# Fitting a minibinder to a gas vesicle protein

How does a small binder cover greasy patches without stranding the charges around them? That is the problem posed by this site on GvpL/GvpF, a gas vesicle synthesis protein from Desulfosporosinus. Methionines and aromatic rings lie among acidic and basic side chains, spread over helices, loops and strands.

The target, possibly one domain of the full protein: MKWSPEGWEKNIERLVNQCADKVILELEEVIMARLREAGEVVIQGLFQDQSCPGIEVDNTCQVNKVCDFSRTDPTPFIDEEVLYAFGIIEVNQEGMIDLLGIEDRPCRIVENGNLGMLVCPVPRKEYTEESLHRYMEDMAWVESHARRHEEILLKVMEGRSVIPLPFCTIFTDEENIKRQLAQNAKEIQNDLQRLENHKEMHVKLFVNRKRLLEKLHEDLPYSGGESGGGYFQKRQWEKKIAEEMERVMDDYGETLYQDLNKIATEVILMDKAGVVAAEGQQVVFAVQHLISKERYGEWDKKLEEFDQAGDRLGFILEVSGPWPPYHFSRLTNEEETMGG

The starting binder, 94 residues long: MDEEKFKKLIEAARKLAKKNGLSRKEASALIYLVVFLLRAASKRRRRRRTDPPSEDDLEEHVAKQIIQFMIQFMSDDEKDQVEDVVKELAKAMK

This is the structural model for those sequences.
């Protein structure tokens, strides 16, 4: 793999090989530089964006309510297992899922009618509330388990719609799973149908303000003098350039946003505070689109047209997906049905 | 980010959190926030098209999921303490 190393990454690696106190001081400088780039607003947005649709399950959500942390006996884990849940699917005749889940444990489906929950067995003693609190301090554990959770969902999505469940959704009882599926069957079926044949895609638009300013200076060069009268003419020219820069950013961003929204089935505009820009970049907008597979080509072509047009002006498009449809799953973003 | 660099960053970040008087839970949340910020900010490509998601996109996505998992276990006071440390760090950067 050939890539240009980031100076800060090599710097951090070298510093960590030195004494602990010296490493902390120099690491603080690197972290401070990245925080300066991201800004206080981005970090506040992450805390305020607790209601992000993909994670916005009530703290007292049905997942937590059905996760029974009843007393567990420290017996061999073969006889004392609970169910780690990944997501909800429609069960069909093609229906065998041959996947290895958390800790390479085999996945299976807990069915009720034509609905199923994709689960894998995990040791009860390791998935108690107390154990999970301890694991939150173990970065390697959290990273590997959260990554596997998402990888399973991404694999399932290749073949069918899935309503993703949050990381570490635990059920102690198959009957509770079946009851949740039955109680919410209509909403689950509506969500799975609505998500069928669709992709959740993320689109982020950034601009390098310095590059845009440089391009505008090239297109609208100053031609006045440097005398006293020329001084005022230069200030007026600079003001005109700044106004034109804001106008270009607004026109480009709004046009792209509106054009994409005409193609998307559903749109969620993200709060800019939750979006991190690279050094020298400013967030223009960020959106999540639910795009039908039939219109994906049209959507992609629109993005390509804007990317080509905006490149010389310093606009940068970042497009990723398909992702598990956390943001477009209505079940996880609504209270349980009033009648159940 | 490879696993060895990640571990070294974690060790250094834990000591930073300790120097700032954060509890173990608060320190973990700060570390995940720093990891998320570093992963998100490290993207430098002019045009980024990933379908399916790239490794870098998946790493950023996973980091965000971890932060939001951690937030579920934090009280309002704990969130305020972490946010206050971040605000002080941001002001010091001026």
């Amino acid at each position: 793999m050939k890539w240009s190393p980031e100076g800060w990454e090599k710097n951090i690696e070298r510093l960590v090989n030195q004494c602990a106190d010296k490493v902390i001081l120099e690491l603080e400088e690197v972290i401070m530089a990245r925080l300066r780039e991201a800004g206080e607003v981005v970090i506040q947005g992450l805390f305020q964006d607790q209601s992000c649709p993909g994670i916005e399950v009530d703290n007292t959500c049905q997942v937590n309510k059905v996760c029974d942390f009843s007393r567990t006996d420290p017996t061999p884990f073969i006889d004392e297992e609970v169910l780690y849940a990944f997501g909800i699917i429609e069960v069909n005749q093609e229906g065998m899922i041959d996947l290895l889940g958390i800790e390479d444990r085999p996945c299976r489906i807990v069915e009720n009618g034509n609905l199923g929950m994709l689960v894998c067995p995990v040791p009860r003693k390791e998935y108690t509330e107390e154990s999970l609190h301890r694991y939150m301090e173990d970065m390697a554990w959290v990273e590997s388990h959260a990554r596997r959770h998402e990888e399973i969902l991404l694999k399932v999505m290749e073949g069918r719609s899935v309503i993703p469940l949050p990381f570490c959704t635990i059920f102690t009882d198959e009957e509770n799973i079946k009851r949740q599926l039955a109680q919410n069957a209509k909403e689950i079926q509506n969500d799975l149908q609505r998500l069928e044949n669709h992709k959740e895609m993320h689109v982020k638009l950034f601009v390098n303000r310095k590059r845009l300013l440089e391009k505008l200076h090239e297109d609208l060069p100053y031609s006045g003098g440097e005398s006293g009268g020329g001084y005022f003419q230069k200030r007026q020219w600079e003001k005109k350039i700044a106004e034109e820069m804001e106008r270009v950013m607004d026109d480009y961003g709004e046009t792209l946003y509106q054009d994409l929204n005409k193609i998307a089935t559903e749109v969620i505009l993200m709060d800019k505070a939750g979006v991190v820009a690279a050094e020298g970049q400013q967030v223009v907008f960020a959106v999540q689109h639910l795009i039908s597979k039939e219109r994906y080509g049209e959507w992609d072509k629109k993005l390509e047209e804007f990317d080509q047009a905006g490149d010389r002006l310093g606009f940068i498009l970042e497009v990723s997906g398909p992702w598990p449809p956390y943001h477009f799953s209505r079940l996880t973003n609504e209270e349980e049905t009033m009648g159940g | 980010m490879d696993e060895e660099k990640f571990k070294k960053l974690i060790e250094a970040a834990r000591k930073l959190a300790k120097k700032n008087g954060l509890s173990r839970k608060e320190a973990s949340a700060l570390i995940y926030l720093v990891v998320f910020l570093l992963r998100a900010a490290s993207k430098r490509r002019r045009r980024r098209r990933t379908d399916p998601p790239s490794e870098d996109d998946l790493e950023e996505h996973v980091a965000k999921q971890i932060i939001q998992f951690m937030i579920q276990f934090m009280s309002d006071d704990e969130k305020d303490q972490v946010e206050d440390v971040v605000k002080e760090l941001a002001k010091a950067m001026k």

All structures and binding changes here come from computer prediction, with nothing measured in the lab. Each step makes swaps in the binder and is compared with the best design so far.

## Helix 4, the central loop and helix 3

Q: If you try K79L+A90I, what outcome would you anticipate?

A: Essentially no predicted change, so neither swap stays. On binder helix 4, K79 only grazes target Q50, whereas leucine rests against target F47. Position 90 trades a faint touch on target E40 for one on L35. The binder shifts and loses contacts elsewhere, perhaps cancelling any benefit.

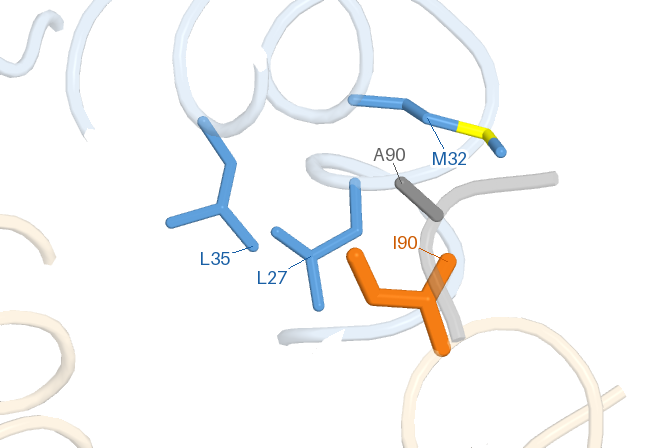
A90I near target L27, M32 and L35, with the old binder laid onto the new pose, the old side chain gray, the new one orange and target residues blue. The close-ups each come from a single predicted structure, whose polar contacts are dashed; the text follows the consensus of the predictions, so the two can differ.

Q: Will T50P+Q72R let the binder engage the target more strongly?

A: Yes, more strongly in the prediction, and both swaps carry forward. Helix 3's Q72 hardly reaches the target, but the longer arginine hydrogen-bonds to the backbone of target F167. Proline at loop position 50 gives up threonine's hydrogen bonds to target V319 and G321, though it may stiffen the loop. Either swap could be responsible.

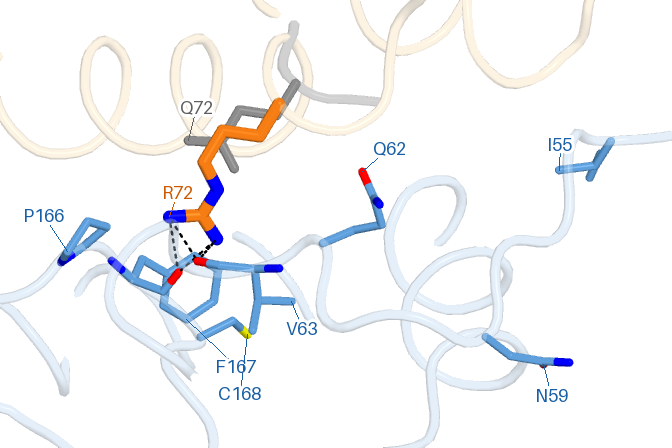
Q72R with target residues including N59, P166, F167 and C168.

Q: Before I order P52A+K64Q, is it expected to hurt binding?

A: No, it is predicted to be essentially neutral, and is set aside. Loop position 52 skims target G321 as either residue, and helix 3's position 64 loses only a marginal contact with target H327. Neither seems to bear much load.

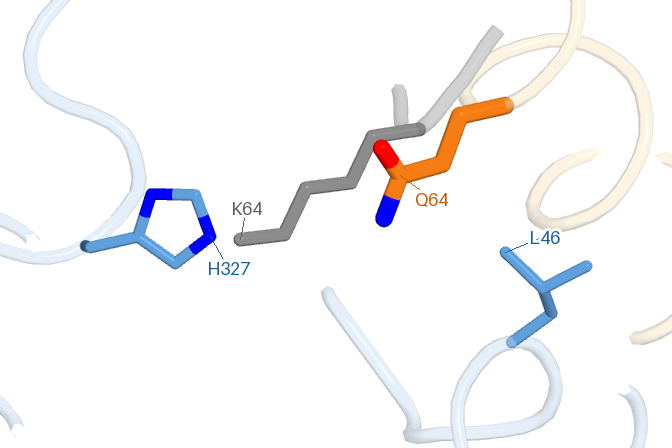
K64Q with target L46 and H327.

Q: Quick check on G21L+R46Q: gain, loss or wash?

A: A predicted wash, so neither is kept. Both sit in binder loops. Position 21 finds no lasting partner before or after, and position 46 moves from brushing target I316 to brushing L317 and E318. Helix 1 picks up contacts as the binder resettles, without evident benefit.

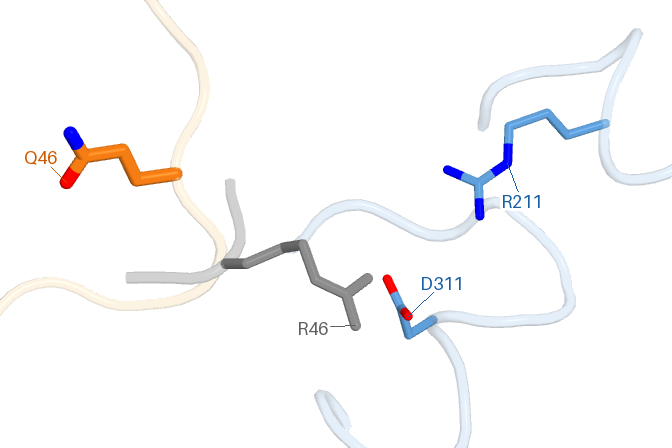
R46Q with target R211 and D311.

## Helices 1 to 3 and the binder's tail

Q: What would you anticipate from L9I+H61F?

A: A predicted improvement, making this the best design so far. On helix 1, I9 meets target L27 and I31, where leucine had no steady contact. On helix 3, F61 gives up histidine's hydrogen bond to target E150 but still lies against E150, W323 and Y326, and adds P324. A nonpolar ring plausibly suits those ring-shaped neighbours, though the credit cannot be divided.

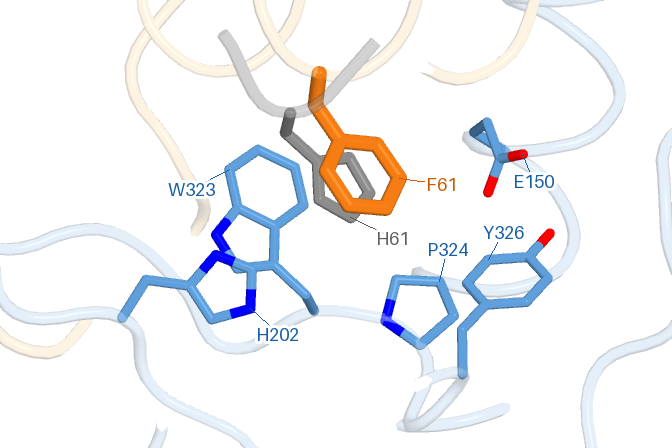
H61F with target E150, H202, W323, P324 and Y326.

Q: Will I71K+A90I make the binder hold on more strongly?

A: No, far less strongly by prediction, and both are dropped. Helix 3's I71 leans on target L46, while lysine finds no partner. I90 also loses alanine's slight touch on target M32. Since A90I was tolerated alongside K79L, the likelier culprit is a charge placed against a greasy patch.

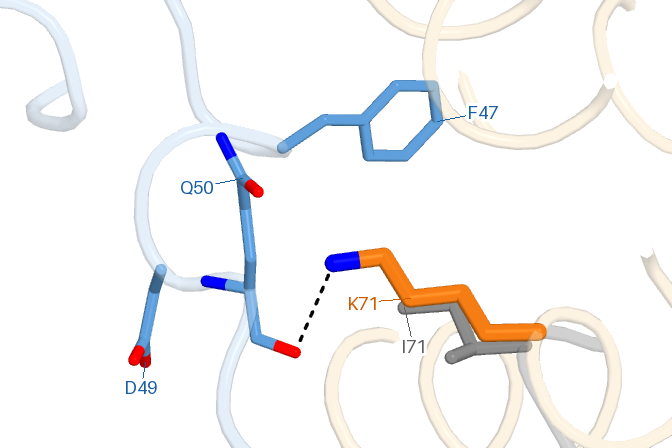
I71K near target F47, D49 and Q50, with the old binder laid onto the new pose.

Q: Before ordering M70Y+M93L, should I expect binding to suffer?

A: No, the prediction is essentially neutral, and the pair is not kept. Helix 3's Y70 retains methionine's contact with target M136 and adds a hydrogen bond to its backbone. Binder Y32 loses its own bond to that backbone, so this may be just an exchange. In the tail, L93 keeps target M32 but lets go of E29.

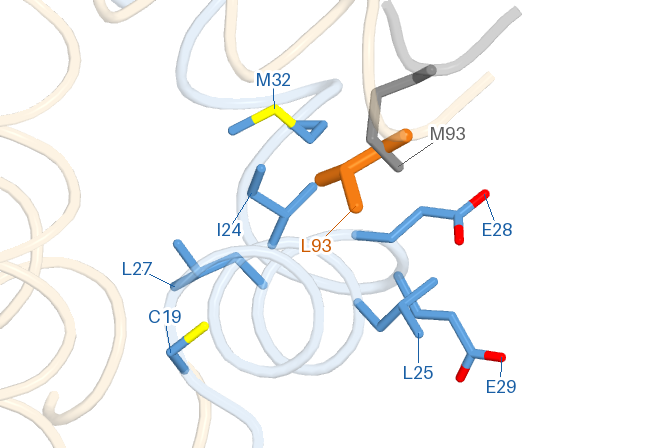
M93L with target residues including L27, E29 and M32.

Q: And A40E+M70Y: gain, loss or wash?

A: A predicted gain, and both swaps join the best design so far. Y70 again bonds to the backbone of target M136, and now reaches V142 too. Helix 2's E40 keeps alanine's contact with target V276 but sits near the like-charged E318. The contacts do not clearly explain the gain, and because M70Y had a different partner before, neither swap is isolated.

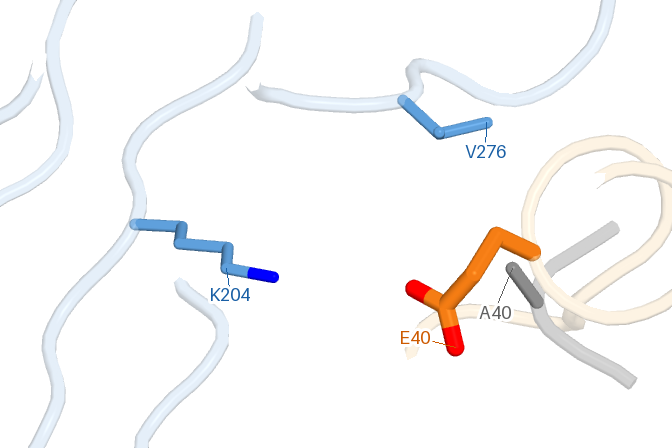
A40E with target K204 and V276.

Q: If you try F69W+R72H, what do you expect?

A: A large predicted decline, so both are discarded. On helix 3, W69 touches the same target residues as phenylalanine: M136, V142, F167 and C168. The shorter H72 loses arginine's contact with target P166 and its hydrogen bond to the F167 backbone. That loss may explain the result, although tryptophan's bulk could also disturb the fit.

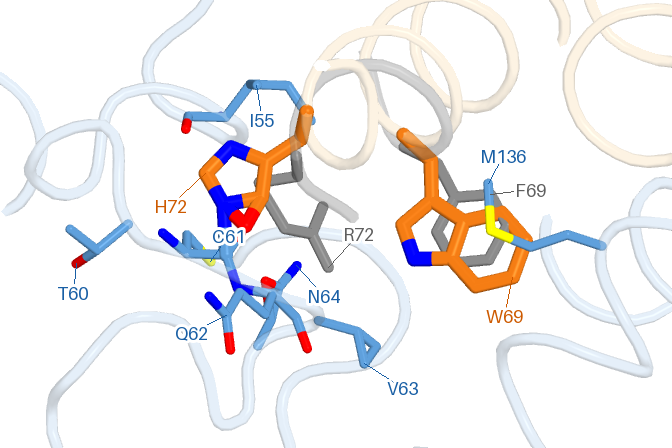
F69W+R72H with target residues including I55, Q62, V63 and M136.

Q: Will K87I+M93F tighten the binder's grip?

A: No, predicted binding is about as strong, and neither swap stays. Helix 4's position 87 goes from no stable contact to grazing target G39. In the tail, F93 rests on target M32 just as methionine does. Extra hydrophobic surface seems to buy little here.

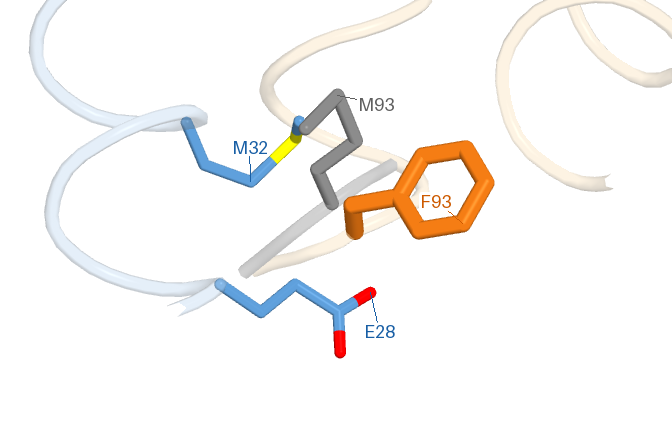
M93F near target E28 and M32, with the old binder laid onto the new pose.

## The central loop and the helices around it

Q: Before R47Y+D80Q goes on the order sheet, does it hurt predicted binding?

A: No, it actually helps, and both swaps carry forward. In the loop, R47 lies against target D307 alone. Tyrosine spreads across L303, E304, D307, L317 and V319, and its backbone hydrogen-bonds with that of L317. A broad ring seems to suit this meeting of target helix and strand. Helix 4's position 80 makes no steady contact either way, so Y47 is the probable source.

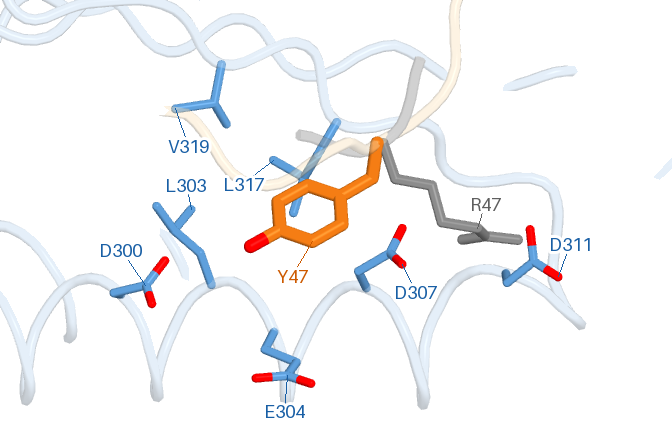
R47Y with target residues including L303, E304, D307, L317 and V319.

Q: Gain, loss or wash for Y47M+E55L?

A: A predicted loss, so the best design so far stands. M47 keeps target L303, D307 and the backbone bond to L317, but covers less than the ring did. On helix 3, L55 cannot form glutamate's salt bridge with target R147, and binder L58 loses hold of that arginine too. Both swaps may contribute.

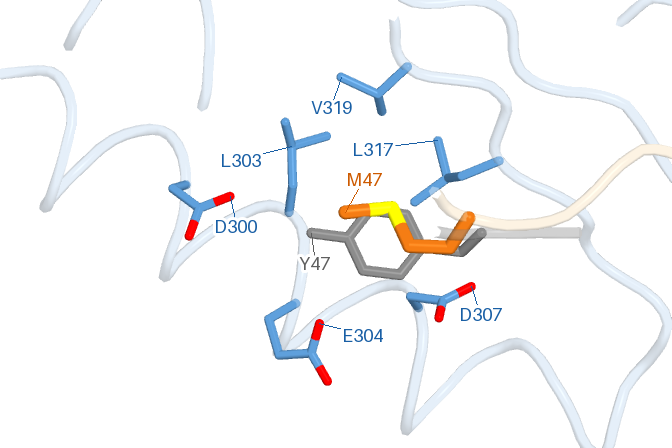
Y47M with target residues including L303, E304, D307, L317 and V319.

Q: What outcome would you anticipate for F73M+K87E?

A: Essentially no predicted change, and the pair is left behind. On helix 3, M73 keeps target M136 and exchanges C168 for H133, suggesting that either nonpolar side chain serves. On helix 4, E87 loses lysine's contact with target E40, at no apparent cost.

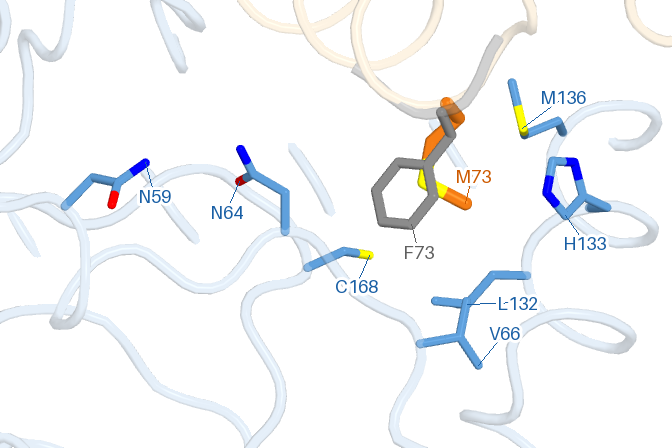
F73M with target residues including H133, M136 and C168.

Q: Will R49S+A90I engage the target more strongly?

A: No, less strongly in the prediction, so neither is kept. Loop residue R49 forms salt bridges with target D300 and E304, whereas serine only hydrogen-bonds to D300. Helix 4's I90 adds target L35 and G39 to alanine's contact with R36. The lost charge pairing is the likelier cause, although no step with A90I has brought a gain.

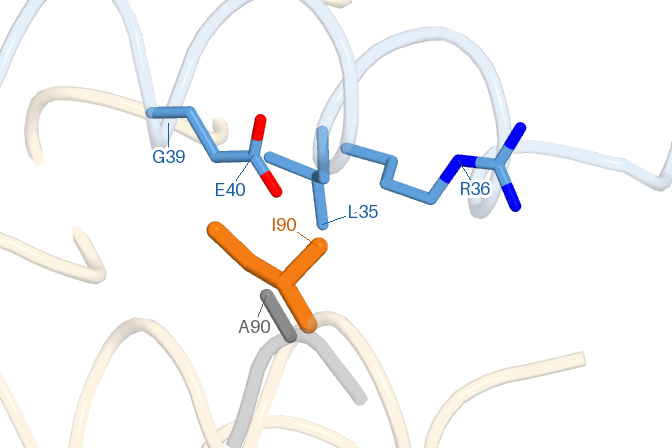
A90I with target L35, R36, G39 and E40.

Q: Before I order E40R+F69T, is binding predicted to suffer?

A: Yes, badly, and both swaps are rejected. Helix 2's R40 still touches target V276, but trades a like-charged neighbour in E318 for another in K204. Helix 3's smaller T69 keeps target M136 and F167 while losing V142 and C168. Repulsion and an underfilled hydrophobic patch are both plausible causes.

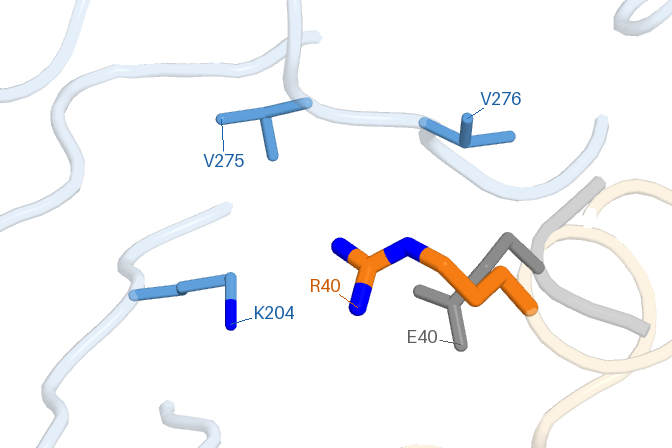
E40R with target K204, V275 and V276.

## The interface as a whole

The best design overall carries L9I+A40E+R47Y+T50P+H61F+M70Y+Q72R+D80Q. Its predicted binding is far better than the starting binder's, and its interface is modelled with confidence.

Its sequence: MDEEKFKKIIEAARKLAKKNGLSRKEASALIYLVVFLLREASKRRRYRRPDPPSEDDLEEFVAKQIIQFYIRFMSDDEKQQVEDVVKELAKAMK

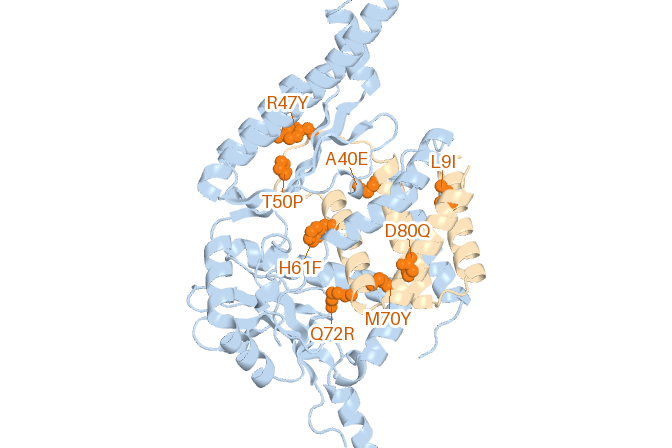
The whole final complex, with the target pale blue, the binder pale orange and side chains that differ from the start as orange spheres.

Q: What does this target want from a binder?

A: The predictions favor aromatic rings on its nonpolar patches, though paired swaps make each assignment an inference. Binder Y47 covers target L303, L317 and V319, and binder F61 sits by target W323, P324 and Y326. Binder F69 and Y70 share target M136 and V142. Smaller nonpolar residues complete the fit, with binder I71 near target L46 and F47, I9 near M32, and P50 against M201 and W299.

Polar side chains are favored where they reach a partner: binder R49 with target D300 and E304, binder E55 with target R147, and binder R72 with the backbone of target F167. Glutamate at binder position 40 belongs to the best design, though its role is unclear.

The predictions argue against lysine at binder position 71, arginine at 40, resizing F69, shrinking Y47, or removing those polar links. Added hydrophobic bulk at binder positions 21, 79, 87, 90 and 93 shows no predicted benefit.